Designing a minibinder against a bacterial DUF4280 domain-containing protein

The target, a bacterial DUF4280 domain-containing protein: MGQSYVVNGATLKCMLGAAPSTLTVLPVNRVEINGKAKANIGDCKPMVNIKPFGTCAKMAPPVPCTPMVAGVWLKGKTNVTVGGLPALMSDSMAICSCGGGIIKIQKDGQ

The starting binder, 79 residues long: SITLDITTKKGKKLRGAVDPDDPNAIAILDEDGNQYLVTAKKPEKALKKFVKSVKNIKSKKEFLKELKKNFKVVADPAD

The site centers on the target's strand residues Ala94, Ile95 and Ile102, with Met15, Leu74, Met93, Ser97 and the positively charged Lys58 and Lys104 in surrounding loops. The binder meets it mainly with four strands and a loop. Every structure and binding effect here is a computed estimate that experiments would have to confirm. Each candidate carries one or two mutations and is compared with the template, the best design up to that point.

1. Does changing Arg15 to Lys and Ala27 to Leu make the binder stick better? Yes, predicted binding improves, and this candidate becomes the template. On the binder's second strand, Lys15 packs against target Ser97, giving up arginine's hydrogen bonds to the backbone of Ser97 and Cys98. On the third strand, Leu27 keeps alanine's contacts with target Ile95 and Ile102 and also reaches Met93 and Ala94. Fuller coverage of this greasy patch plausibly helps, though neither mutation is tested alone.

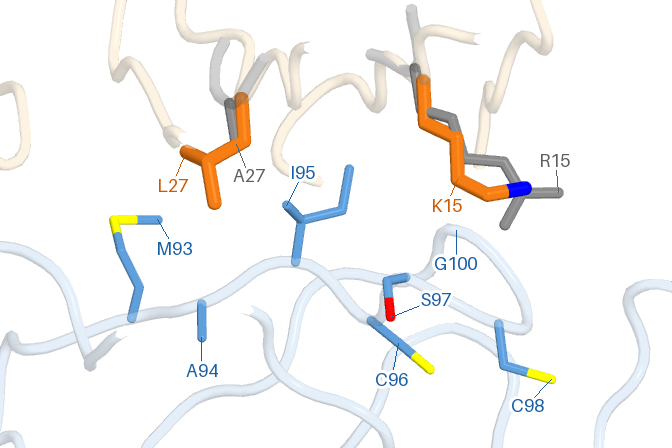
Arg15 to Lys and Ala27 to Leu near target Met93, Ile95 and Ser97, with old side chains gray, new ones orange and target residues blue. In every panel, a dashed line is a polar contact in that particular model; the text goes by what most predictions agree on, which may be fewer bonds.

2. How do Asp5 to Glu and Leu27 to Ala compare with the template? The candidate probably underperforms it. Glu5, on the first strand, loses aspartate's salt bridge to target Lys58 despite having the same charge, and Ala27 no longer reaches target Met93 or Ala94. Either loss could be responsible.

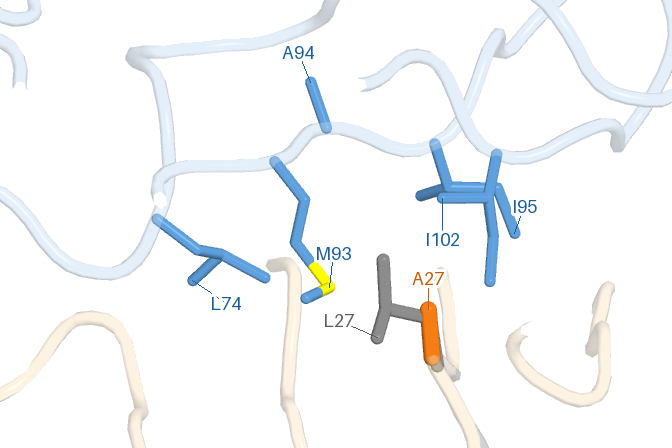
Leu27 to Ala beside target Met93, Ala94, Ile95 and Ile102.

3. What does Thr3 to Pro do to binding? It is predicted to erode it. Pro3 keeps threonine's contacts with target Met15 and Leu16 and adds Gly100, while binder Asp21 gains a salt bridge to target Lys13. The contacts therefore do not explain the drop. Proline lacks a backbone NH and may unsettle the first strand.

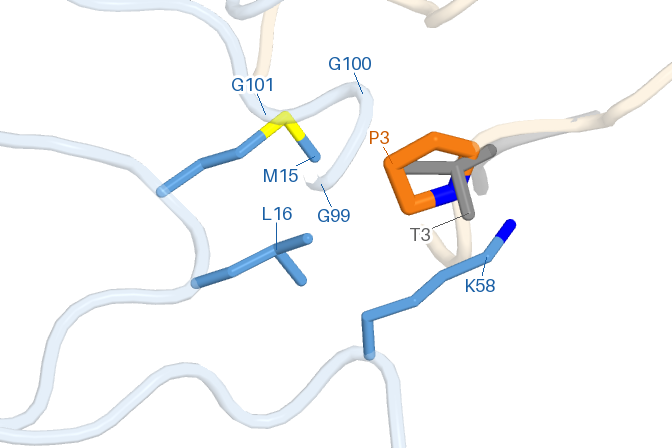
Thr3 to Pro near target Met15, Leu16 and Gly100.

4. Should a candidate with Lys15 to Gln and Tyr36 to Ser bind worse than the template? Yes, it is expected to. Gln15 still rests on target Ser97 and adds a hydrogen bond to its backbone, and position 36 only grazes target Leu74 with either side chain. Binder Thr3 loses target Leu16. These small shifts leave the cause unclear, although removing an aromatic ring could weaken the binder's own sheet.

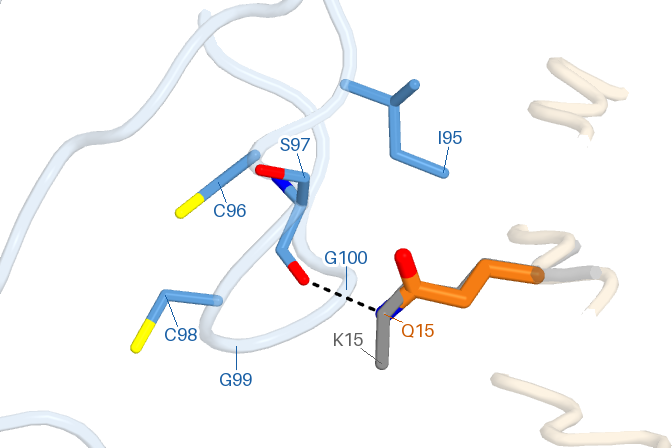
Lys15 to Gln beside target Ser97 and Cys98.

5. Are Gln35 to Arg and Tyr36 to Arg good or bad for binding? Very bad, by prediction, and the binder can no longer be placed reliably. In the template, Gln35 on the fourth strand hydrogen bonds to the target backbone at Ala70, Val72 and Ile95 while packing against Leu74, Ala94 and Ile95. A longer, charged arginine probably cannot reproduce that fit, though the neighboring mutation may contribute.

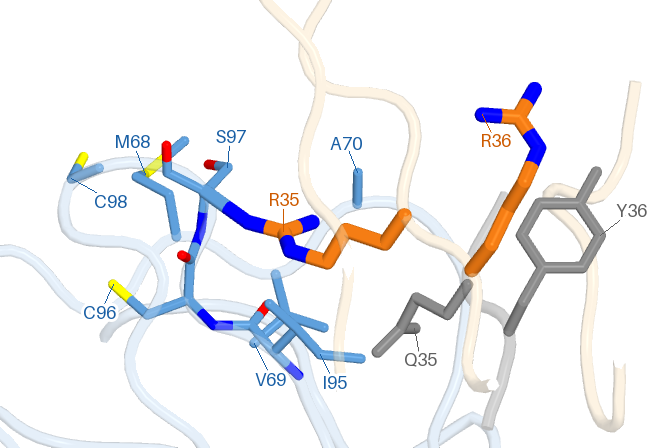
Gln35 to Arg and Tyr36 to Arg near target Val69, Ala70 and Ile95.

6. Do Thr3 to Gly and Leu29 to Val tighten the hold on the target? No, modelled binding becomes much worse. Gly3 loses target Leu16 and hardly reaches Met15. Val29, on the third strand, still meets target Ile95 and Ser97. Binder Leu27 gains target Leu74, but Gln35 loses its hydrogen bond to Ala70. Both new residues are smaller, so looser packing at either position could be the cause.

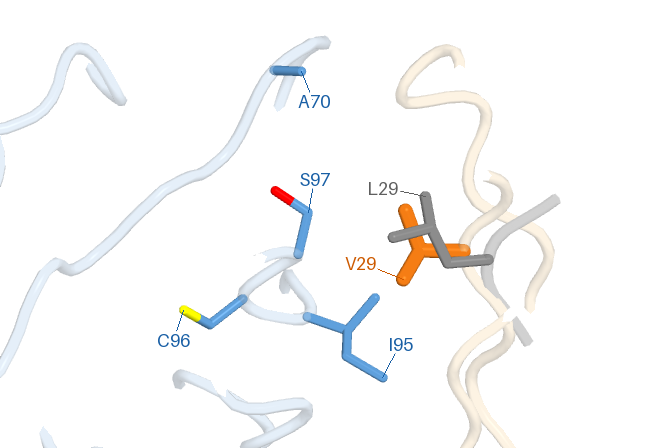
Leu29 to Val near target Ala70, Ile95 and Ser97.

7. How does Leu29 to Phe measure up to the template? It probably falls far short, and no dependable bound arrangement emerges. Leucine lies against target Ile95 and Ser97. Phenylalanine is also hydrophobic, so the trouble is more likely the size and shape of its rigid ring.

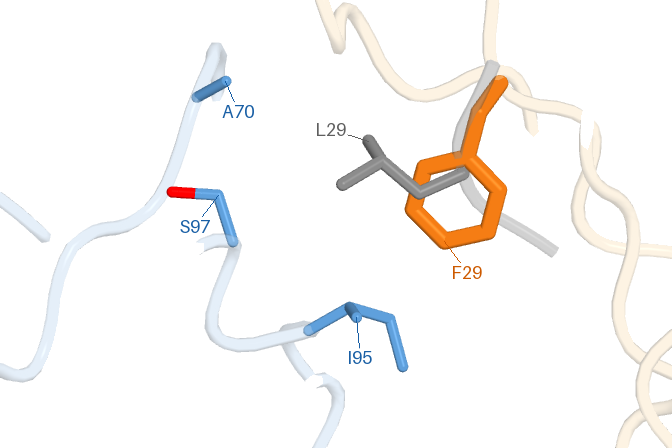
Leu29 to Phe near target Ala70, Ile95 and Ser97.

8. How do Lys15 to Arg and Gln35 to Asn change binding? They sharply erode it in the prediction. Arg15 regains its hydrogen bonds to the target backbone at Ser97 and Cys98, but sits near the like charge of Lys58. Asn35 keeps only the hydrogen bond to target Val72 and the packing on Leu74. Its amide, on a side chain one carbon shorter, seems unable to span the site, although arginine may share the blame.

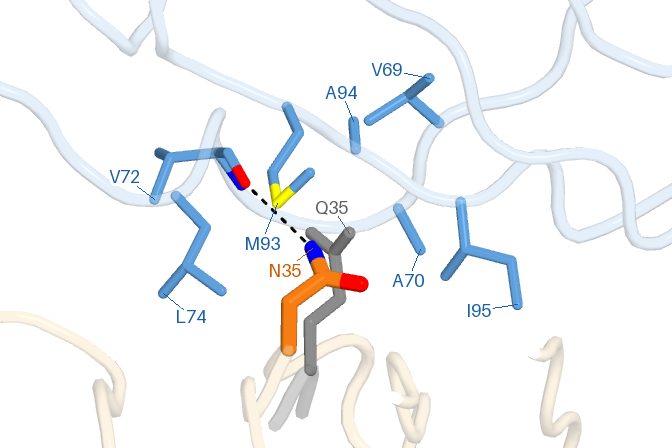
Gln35 to Asn among target Ala70, Val72, Leu74 and Ile95.

9. Would Val18 to Asn bind worse than the template? Yes, the prediction is worse. Both residues merely brush target Met15 and Ile102, so the contacts offer no explanation. Valine suits a strand better than asparagine does, and the cost may lie within the binder's second strand.

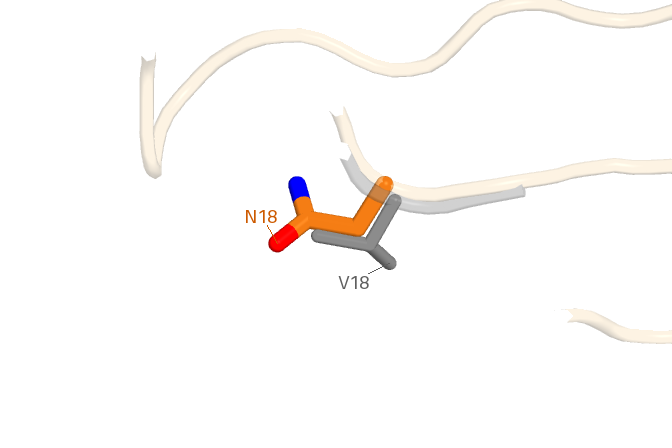
Val18 to Asn, with no target residue close enough to be drawn.

10. Good or bad for binding: Ala25 to Ile with Ala75 to Glu? Good, as computed, and both enter the template. Ala25 had no lasting contact, whereas Ile25 packs against target Met93. On the binder's fifth strand, Glu75 turns a glancing approach into packing on target Leu74 and a hydrogen bond to the backbone of target Lys75. Binder Leu27 also reaches Leu74, and Asp21 forms a salt bridge with target Lys13. Both longer side chains appear to widen the interface, but their shares cannot be separated.

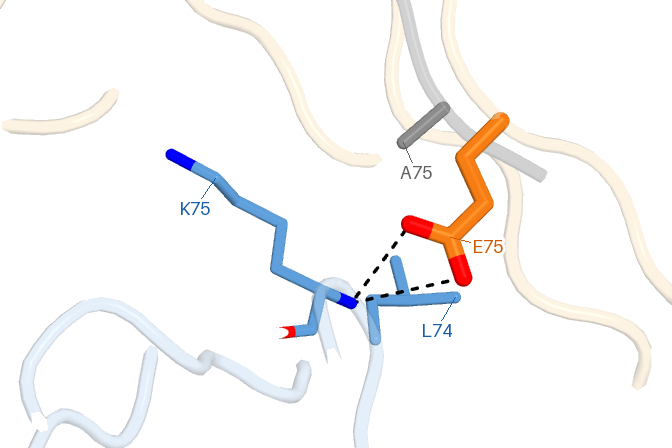
Binder Ala75 to Glu beside target Leu74 and Lys75.

11. Does Leu27 to Arg help the binder stick? No, predicted binding is far worse, and the model cannot settle on a position for the binder. Leu27 lies against target Leu74, Met93, Ala94, Ile95 and Ile102. Arginine would bring a charge into this hydrophobic cluster, probably shedding water without finding a partner to compensate.

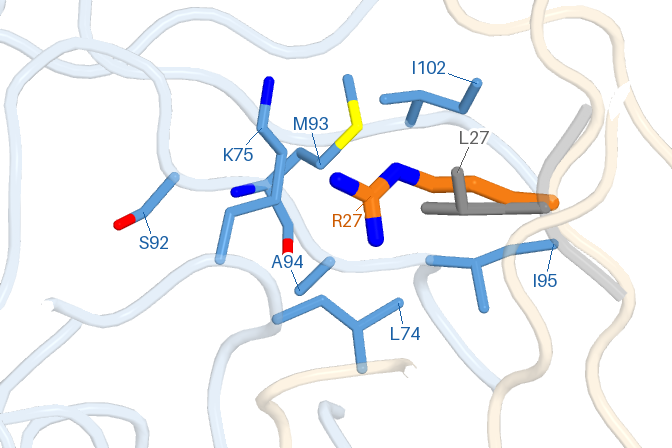
Leu27 to Arg, laid onto the earlier design's pose, near target Leu74, Met93, Ile95 and Ile102.

12. Where does Ile2 to Val stand against the template? It probably matches it, and the template keeps Ile2. Either side chain only skims target Met15, and both suit a strand, so one carbon fewer seems to matter little.

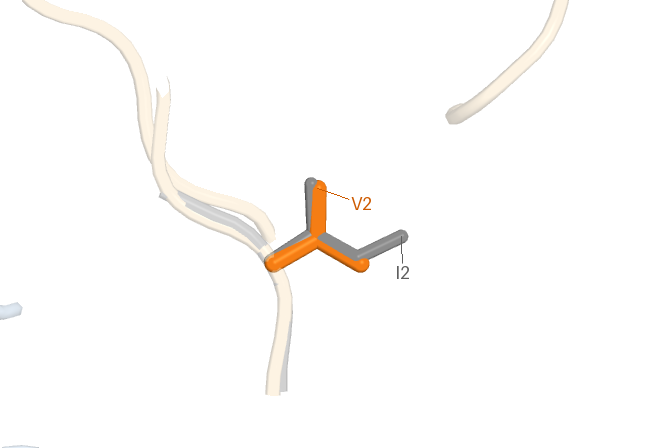
Ile2 to Val, with no target residue near enough to appear.

13. What effect does Pro77 to Thr have on binding? It boosts predicted binding and is carried forward. Proline, in a loop near the end of the binder, makes no stable contact, while threonine packs against target Val72 and Leu74. Its methyl group suits those hydrophobic residues, and a freer backbone may help it reach them.

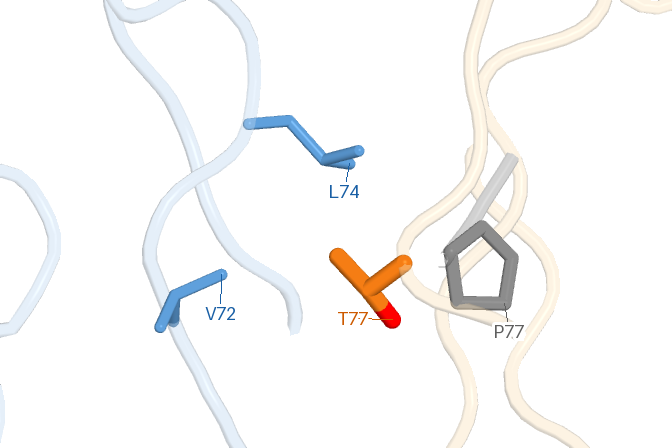
Pro77 to Thr beside target Val72 and Leu74.

14. Should Asp19 to Leu leave the binder worse off? Yes, it is expected to bind far worse, and its placement becomes uncertain. From a binder loop, Asp19 forms a salt bridge with target Lys104 and packs against that residue and Met93. Leucine can pack but cannot pair with a charge, which suggests that the acidic group matters here.

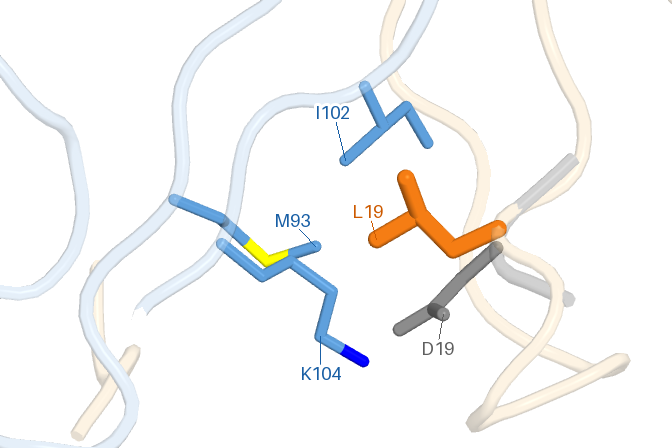
Asp19 to Leu, laid onto the earlier design's pose, near target Met93, Ile102 and Lys104.

15. Is Gln35 to Tyr with Leu37 to Glu good or bad for binding? The prediction is very bad, with no trustworthy model of the complex. Tyrosine is bulky and lacks the amide that glutamine offers the target backbone. Glu37 puts a charge where leucine packed against target Lys75 and Met93. Either could disrupt the fourth strand's fit.

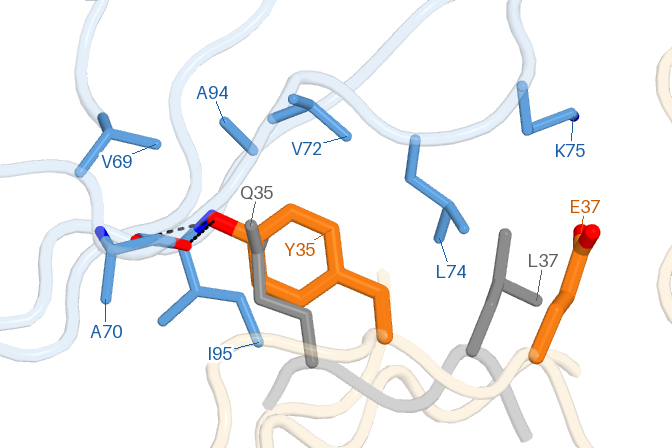
Gln35 to Tyr and Leu37 to Glu near target Val72, Leu74, Lys75 and Ile95.

16. Do Gln35 to Val and Glu75 to Asp improve the grip? No, computed binding is much worse. Val35 packs against target Ala70, Leu74 and Ile95, but its side chain cannot hydrogen bond, and all of glutamine's bonds disappear. The shorter Asp75 loses its hold on target Leu74 and Lys75. Binder Leu27, Leu37 and Thr77 also shed contacts, so the damage seems to spread, whichever mutation starts it.

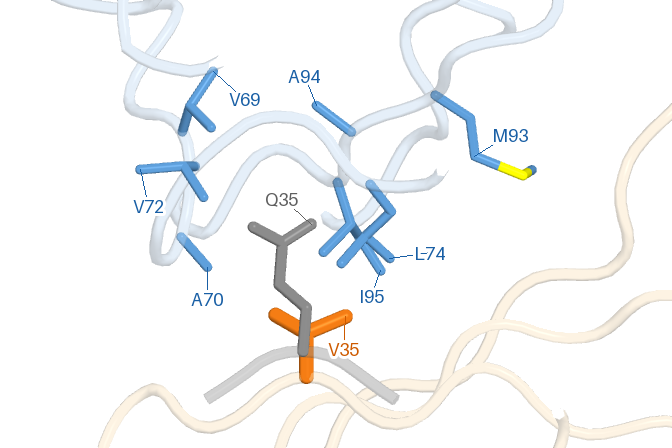
Gln35 to Val among target Ala70, Val72, Leu74 and Ile95.

17. How does Asp5 to Glu with Leu27 to Arg fare against the template? It probably underperforms by a wide margin, and no convincing bound position is found. The mutations disturb both the partner of target Lys58 and the hydrophobic cluster around target Ile95. Arg27 alone has a similar effect in candidate 11, so this says little about Glu5.

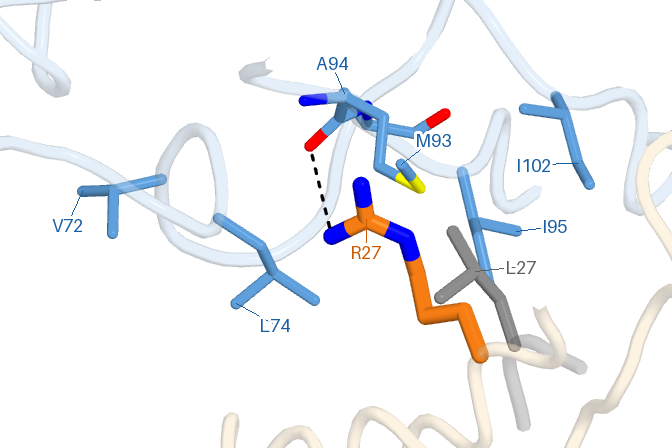
Leu27 to Arg near target Leu74, Met93, Ile95 and Ile102.

18. What happens to binding with Leu27 to Tyr and Leu37 to Trp? It is predicted to erode badly. Tyr27 keeps most of leucine's partners but loses target Ala94, and Trp37 keeps target Lys75 but loses Met93. Binder Ile25 and Asp19 also come away from Met93. One or both rings may be too bulky to let their neighbors sit close.

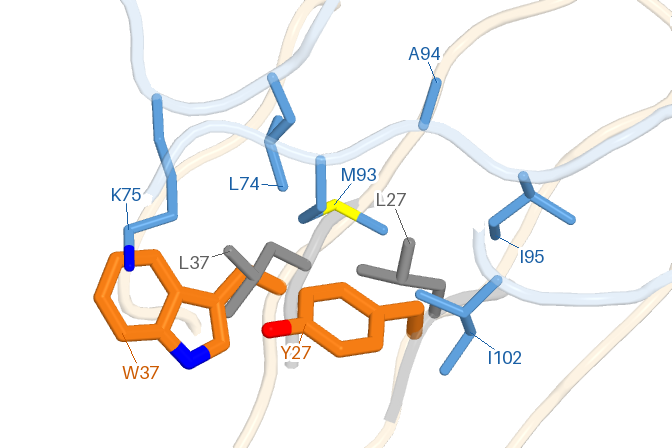
Leu27 to Tyr and Leu37 to Trp near target Lys75, Met93 and Ile95.

The best design overall is candidate 13: SITLDITTKKGKKLKGAVDPDDPNIILILDEDGNQYLVTAKKPEKALKKFVKSVKNIKSKKEFLKELKKNFKVVEDTAD

It carries Arg15 to Lys, Ala25 to Ile, Ala27 to Leu, Ala75 to Glu and Pro77 to Thr. Its interface is modelled with confidence, and it is predicted to bind far better than the starting binder.

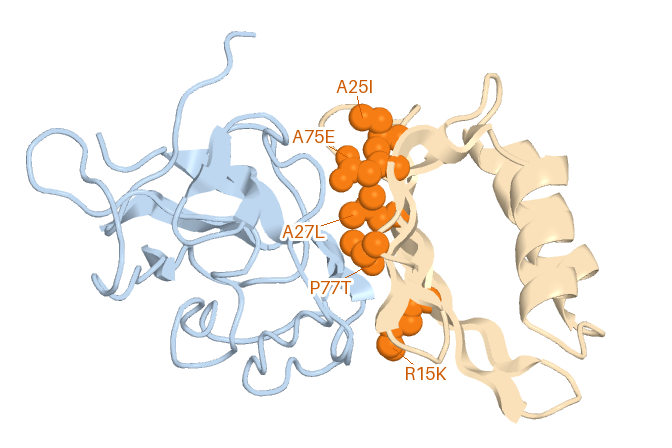
The whole final complex, with the target pale blue, the binder pale orange and the side chains that differ from the start as orange spheres.

For this target, the predictions favor medium-sized aliphatic side chains over the hydrophobic center: leucine at binder positions 27, 29 and 37, with Ile25 against target Met93. They favor glutamine at 35, whose amide and length suit the exposed target backbone. Every candidate replacing it scores far worse, though each carries a second mutation. Around the rim, they favor Asp19 facing target Lys104, supported by Asp21, and, less certainly, Asp5 facing target Lys58. Binder Glu75 and Thr77 extend the interface over target Leu74, with threonine also reaching Val72.

The predictions disfavor a positive charge at 27, an aromatic ring at 29 and a leucine in place of the acid at 19. Paired mutations also caution against rings at 27 and 37 and against shortening side chains that already reach the target. Finally, they favor keeping good strand formers such as Thr3 and Val18, even where the contacts alone give little reason to.